# Tuning a minibinder against a four helix bundle protein

The target, a four helix bundle protein from Verrucomicrobiota (possibly one domain of it): MSHHHFEELEVWKRSCRLSVEVLQLVEGMTLWALRDQIARSCISVPSNIAEGAERETDKEFRRFLNIAKGSAGELRTQLFIGTKAGYFDPEITKKLTTEAKEISNMIQGLSKTLKIPE

The starting binder, 85 residues long: MSRLTEREQRAFDEILRRLVEAYDRNGGRLDEDVGVAIINEVAEEFGYSEGQIAIVILKGWLNGKLKVSANFKEQFEEVLLELFR

In silico complex, binder last:
């Protein structure tokens, strides 16, 4: 029922590509604590989509999608902070935060399609 | 959160070993199709789907396991973007 083939989900594919771009962006950062938080946030998005899709129920899938959406929000905030602190080119992070916002919207849309029995 | 299991670590190490070998044999170049094929071959050998192995690779990168030359790393990143096409 909730066992979706997450590899076919556009939101999962886009979150993986976003993760590569974010990892490329932060790899040279000297502020390792922020770098680690950003890296963890970006990978958490596709990881939670995949884990939720592997669960047995749509209720569990939605729970993991909510976590993934939260991680996308954390990523956007952390990229904003890093940009304001002078670590990132604003042109690059504008593209990345726009993509993370679109991914968040896609996660929300996917979550709304799930039927949760009560 | 992003720790690799022992099996995931072995899969990541094997991917990296084969990719580096292909890169070295091709004069310091890693063709994207060859890289994707290697990743998928290792995934099959370890019982991972294409999506599962993708997450393993990202975890390995996050955990600092990608100890390679800058030129290889750049081409490896292009392989990942092709894998996620």

The site is mostly helical. Nonpolar target residues such as Trp12, Val20, Leu23 and Ile43 lie among polar ones such as Arg17, Glu21, Gln24, Glu27 and Arg40. The binder faces them mainly with helices 3 and 4.

All structures here are modeled, and every binding outcome is a prediction drawn from them rather than a measurement. Each candidate carries mutations in the binder and is compared with the parent sequence, the best design so far.

## Helices 3 and 4 and a nearby loop

What happens on mutating leucine 81 to proline in helix 4?

Result: Computed binding goes down. Leu81 rests against target Val20, and its backbone hydrogen-bonds to target Arg17. The candidate cannot be placed reliably, but proline lacks an amide hydrogen and may distort the helix.

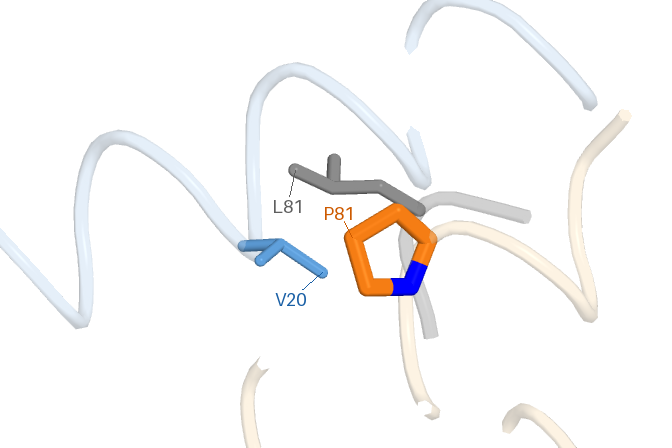
Leucine 81 to proline beside target Val20, with the old side chain gray, the new one orange and the target blue. Each close-up shows one of several predicted models, with close polar atoms joined by dashes; the text goes by what most predictions agree on, which may be fewer bonds.

How does a candidate with glycine 51 to histidine and phenylalanine 84 to methionine fare?

Result: It is predicted to bind worse. Gly51 in helix 3 makes a backbone hydrogen bond to target Glu7, while Phe84 in helix 4 covers target Cys16, Arg17 and Val20. The new contacts are uncertain, and neither mutation can be blamed alone.

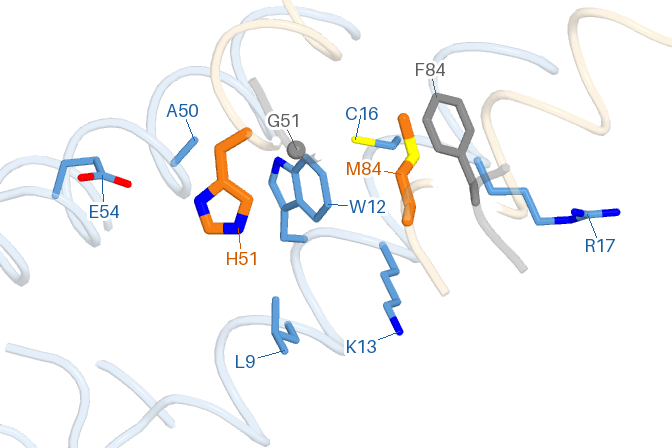
Glycine 51 to histidine and phenylalanine 84 to methionine, with target residues including Trp12, Cys16, Arg17 and Ala50.

What follows from leucine 58 to valine in helix 3?

Result: Predicted binding is greatly reduced. Leu58 touches target Ser19 and Ile43. No dependable complex emerges for valine, which is shorter, suits helices less well and may fail to reach this patch.

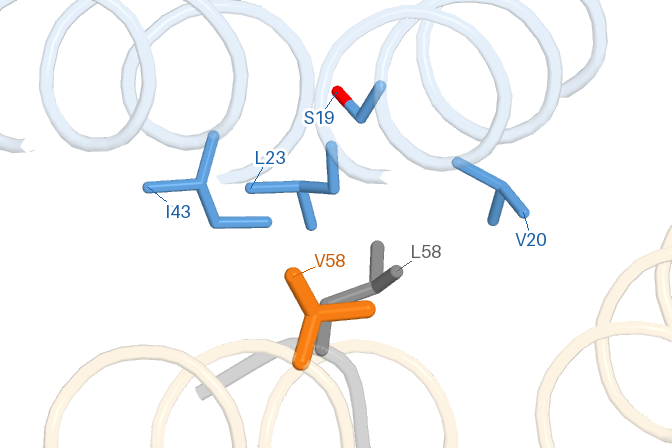
Leucine 58 to valine, with target Ser19, Val20, Leu23 and Ile43.

What about alanine 70 to aspartate with phenylalanine 84 to leucine, both in helix 4?

Result: The candidate ranks lower. Ala70 has no consistent target contact, so suspicion falls on losing the Phe84 ring. However, the mutations come together and the new binding arrangement is unresolved.

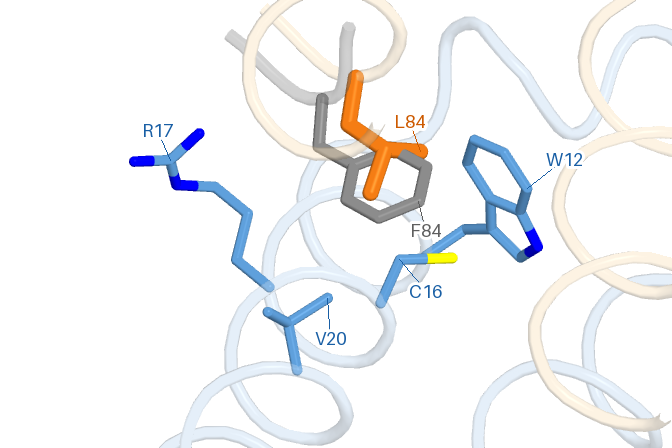
Phenylalanine 84 to leucine, with target Trp12, Cys16, Arg17 and Val20.

What is the effect of serine 49 to valine, in the loop before helix 3?

Result: Computed binding goes down sharply. Ser49 hydrogen-bonds to target Glu7. Valine has no hydroxyl and might also unsettle the start of the helix, though without a trustworthy model of this complex either explanation is tentative.

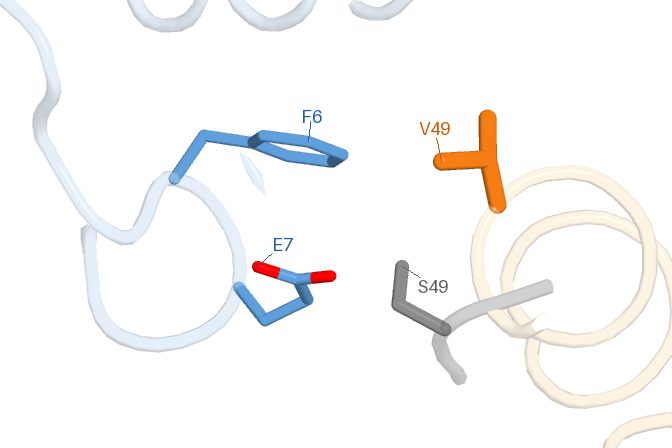
Serine 49 to valine, laid onto the parent sequence's pose, with target Phe6 and Glu7.

Where does glycine 51 to proline with glutamate 77 to lysine rank?

Result: It ranks far higher and becomes the parent sequence. Pro51 trades the backbone bond to target Glu7 for packing against target Trp12. In helix 4, Glu77 sits near the like charge of target Glu27. Lys77 removes that pairing, keeps the contacts with target Gln24, and adds a salt bridge to target Glu21 and packing against Val20.

Binder Glu50 and Phe84 also gain contact with target Trp12, while binder Leu62 leaves target Arg40. The bond from binder Ser49 to target Glu7 disappears, so it seems dispensable here. Better charge matching and added packing may both help, but their shares cannot be separated.

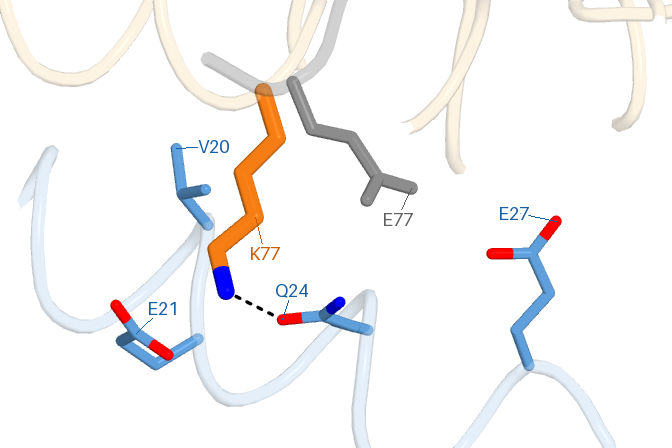
Glutamate 77 to lysine, with target Val20, Glu21, Gln24 and Glu27.

## Around target Trp12, Cys16 and Val20

With Pro51 and Lys77 in place, what does phenylalanine 84 to glutamine do?

Result: The candidate is predicted to bind far worse. Phe84 now lies against target Trp12, Cys16, Arg17 and Val20, with a backbone hydrogen bond to Arg17. Glutamine yields no well-defined complex, and its polar amide probably substitutes poorly for a broad nonpolar ring.

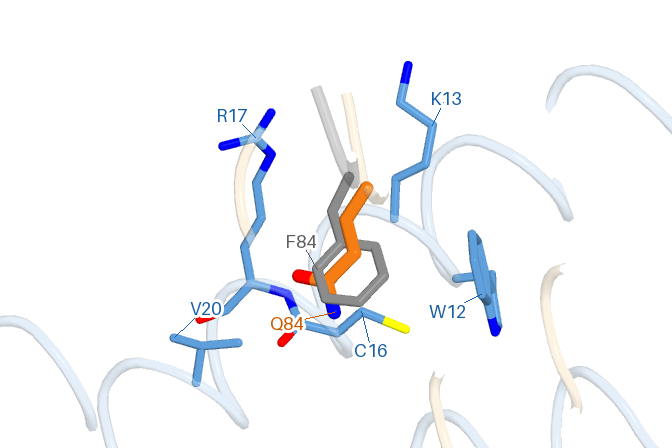
Phenylalanine 84 to glutamine, with target Trp12, Lys13, Cys16, Arg17 and Val20.

How does leucine 58 to phenylalanine compare?

Result: Computed binding goes up, and the mutation is carried forward. Phe58 keeps leucine's contacts with target Ser19 and Ile43 and extends to Cys16, Val20 and Leu23. Elsewhere, binder Ser2 gains a hydrogen bond to target Arg40, and binder Ile55 loses touch with target Pro46. Together with the valine candidate, this suggests that the patch rewards a side chain large enough to fill it.

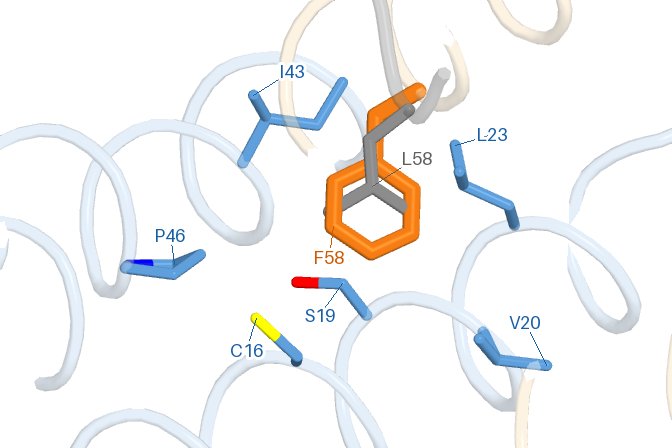
Leucine 58 to phenylalanine, with target Cys16, Ser19, Val20, Leu23, Ile43 and Pro46.

What comes of pairing leucine 81 to phenylalanine with phenylalanine 84 to valine?

Result: Predicted binding is strongly reduced. Phe81 touches target Arg17 and Val20 as leucine does and adds a backbone bond to Arg17, but Val84 retains only target Cys16. Binder Lys77 also loses its salt bridge, its hydrogen bond and its contact with target Val20. A ring at 81 apparently cannot make up for these losses, although neither mutation is tested alone.

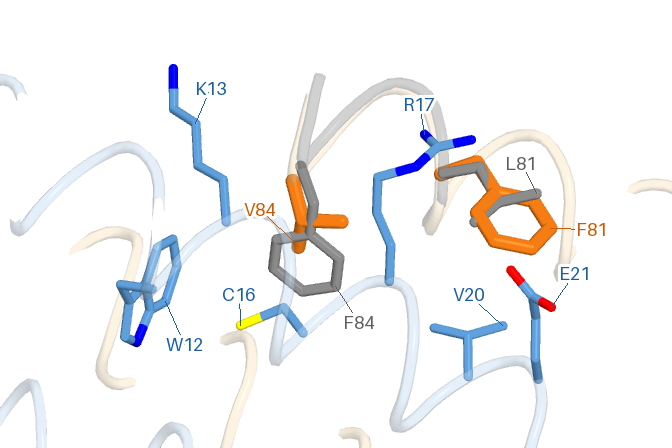
Leucine 81 to phenylalanine and phenylalanine 84 to valine, with target residues including Trp12, Cys16, Arg17 and Val20.

And leucine 81 to methionine?

Result: Predicted binding is essentially unchanged, so Leu81 stays. Methionine meets the same target residues, Arg17 and Val20, and seems an adequate nonpolar substitute, even though binder Arg85 loses its backbone bond to target Lys13.

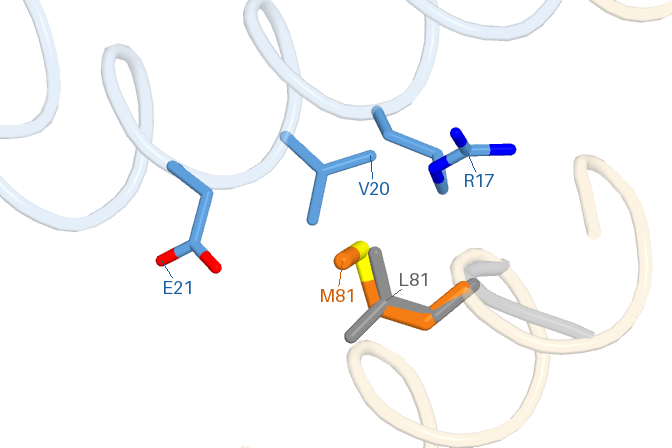
Leucine 81 to methionine, with target Arg17, Val20 and Glu21.

What happens with alanine 54 to tryptophan in helix 3 and lysine 73 to arginine in helix 4?

Result: The candidate ranks far lower. Trp54 touches target Trp12, as alanine does, and Arg73 keeps the salt bridge to target Glu27 but not the packing. Binder Lys77 loses target Val20 and Glu21, and binder Ser2 loses target Arg40. The bulky tryptophan may shift the binder, but the arginine could also contribute.

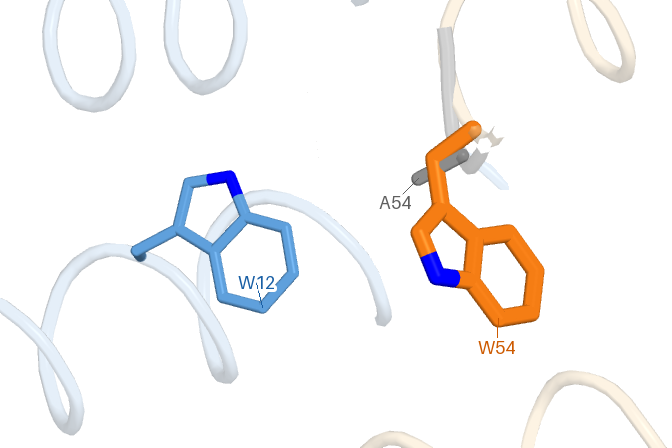
Alanine 54 to tryptophan beside target Trp12.

How does phenylalanine 84 to leucine fare on its own?

Result: Computed binding goes down steeply. Leu84 still reaches target Trp12 and Cys16 but loses Val20 and the backbone bond to Arg17. Binder Ser2 also loses its hydrogen bond. New contacts from binder Ile55 to target Pro46 and from binder Leu81 to target Arg17 do not compensate. Being nonpolar appears insufficient here, and the ring's breadth probably matters.

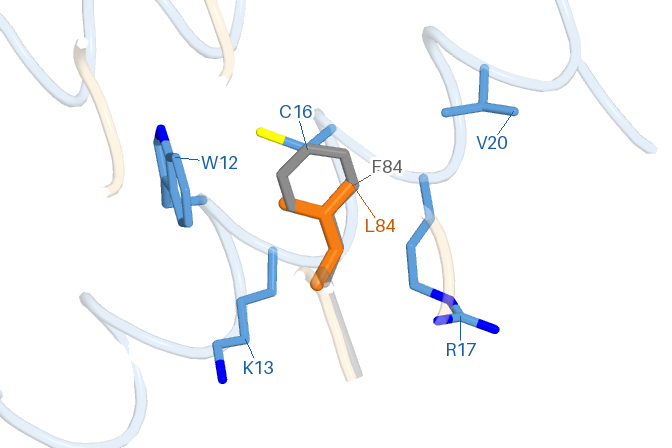
Phenylalanine 84 to leucine, with target Trp12, Lys13, Cys16, Arg17 and Val20.

## Around target Arg40, Glu27 and Lys13

What does serine 2 to aspartate do in the binder's opening loop?

Result: The candidate ranks about the same, and Ser2 stays. Serine hydrogen-bonds to target Arg40, whereas aspartate only grazes it despite the opposite charge. That bond seems to contribute little.

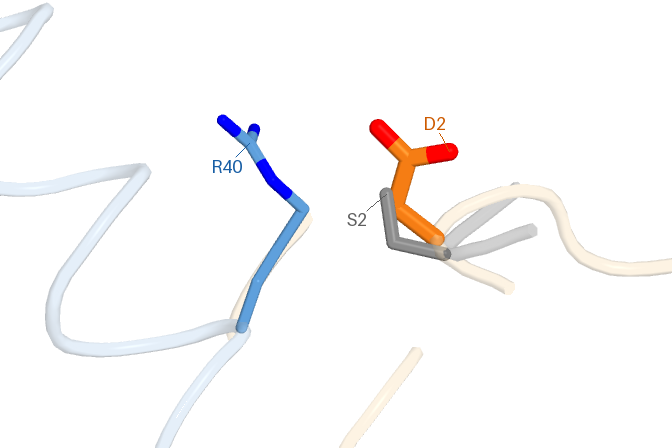
Serine 2 to aspartate near target Arg40.

What is the effect of lysine 73 to glutamate?

Result: Predicted binding is reduced. Lys73 lies against target Glu27 and forms a salt bridge with it. Glu73 instead brings two negative charges together, the likely cause of the decline. Binder Ser2 also loses its bond to target Arg40.

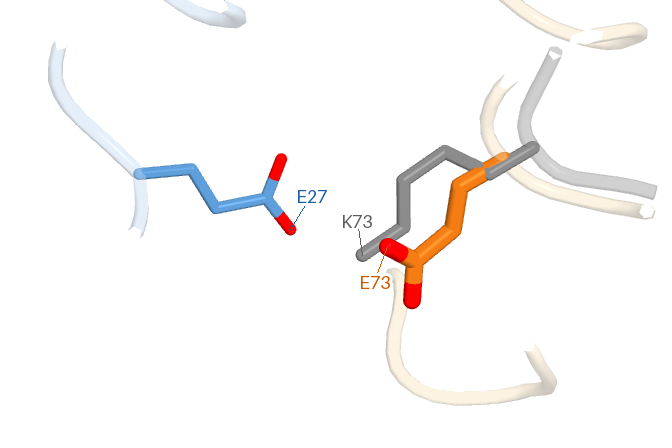
Lysine 73 to glutamate beside target Glu27.

What about arginine 85 to alanine, at the binder's tail?

Result: Computed binding holds about level, and Arg85 stays. The hydrogen bond to target Lys13 comes from the backbone and persists with alanine, which may explain why the side chain matters little.

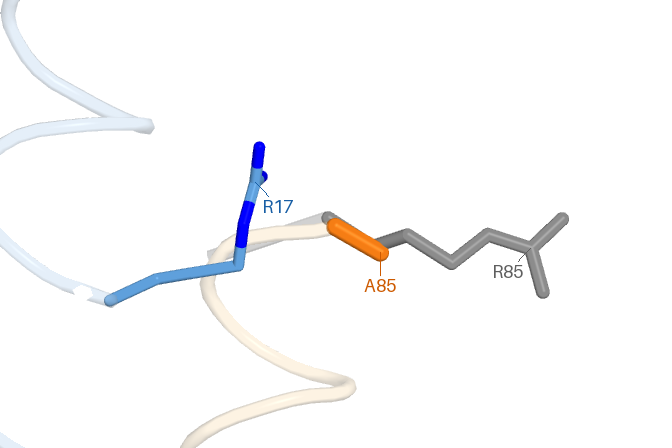
Arginine 85 to alanine near target Arg17.

How does leucine 62 to alanine in helix 3 compare?

Result: It is predicted to bind better and becomes the parent sequence. Leu62 presses against target Ala39 and Ile43, while Ala62 only brushes these and Leu23. Binder Met1 gains packing against target Arg40 as Ser2 loses its bond there. The smaller residue may let the start of the chain settle, but the contacts do not clearly explain the gain.

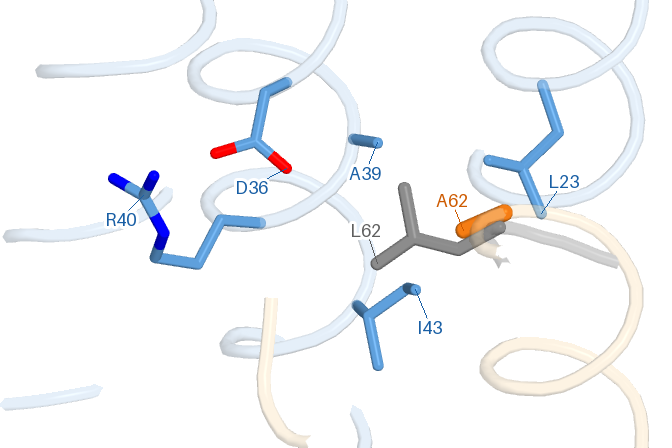
Leucine 62 to alanine, with target Leu23, Asp36, Ala39, Arg40 and Ile43.

## The whole interface

The best design overall: MSRLTEREQRAFDEILRRLVEAYDRNGGRLDEDVGVAIINEVAEEFGYSEPQIAIVIFKGWANGKLKVSANFKEQFKEVLLELFR

It carries glycine 51 to proline, leucine 58 to phenylalanine, leucine 62 to alanine and glutamate 77 to lysine. Its interface is modeled with confidence, and it is predicted to bind far better than the start.

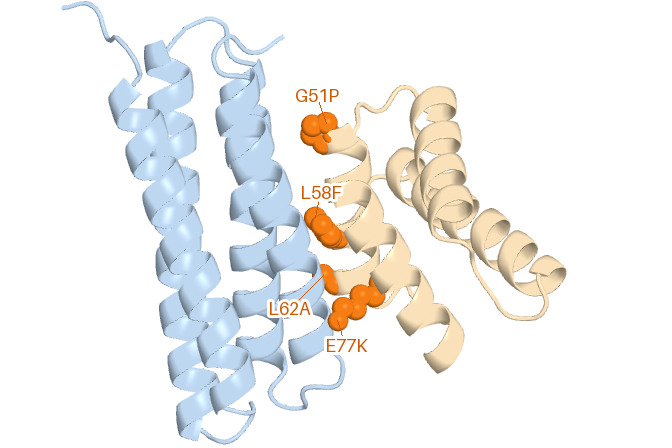
The final complex, with the target pale blue, the binder pale orange and side chains that differ from the start as orange spheres.

The predictions favor aromatic rings at binder positions 58 and 84. Phe58 covers the target from Cys16 to Leu23 and across to Ile43, while Phe84 spans target Trp12 to Val20. Binder Trp61, Leu80 and Leu81 add packing around target Val20, with methionine tolerated at 81.

They also favor lysine at 73, facing target Glu27, and the jointly tested pair of Pro51 against target Trp12 and Lys77 opposite target Glu21. Alanine is preferred to leucine at 62, while positions 2 and 85 tolerate the substitutions tried.

The predictions argue against smaller or polar residues at 84, valine at 49 or 58, proline at 81 and glutamate at 73. Tryptophan at 54 is also disfavored, at least alongside arginine at 73.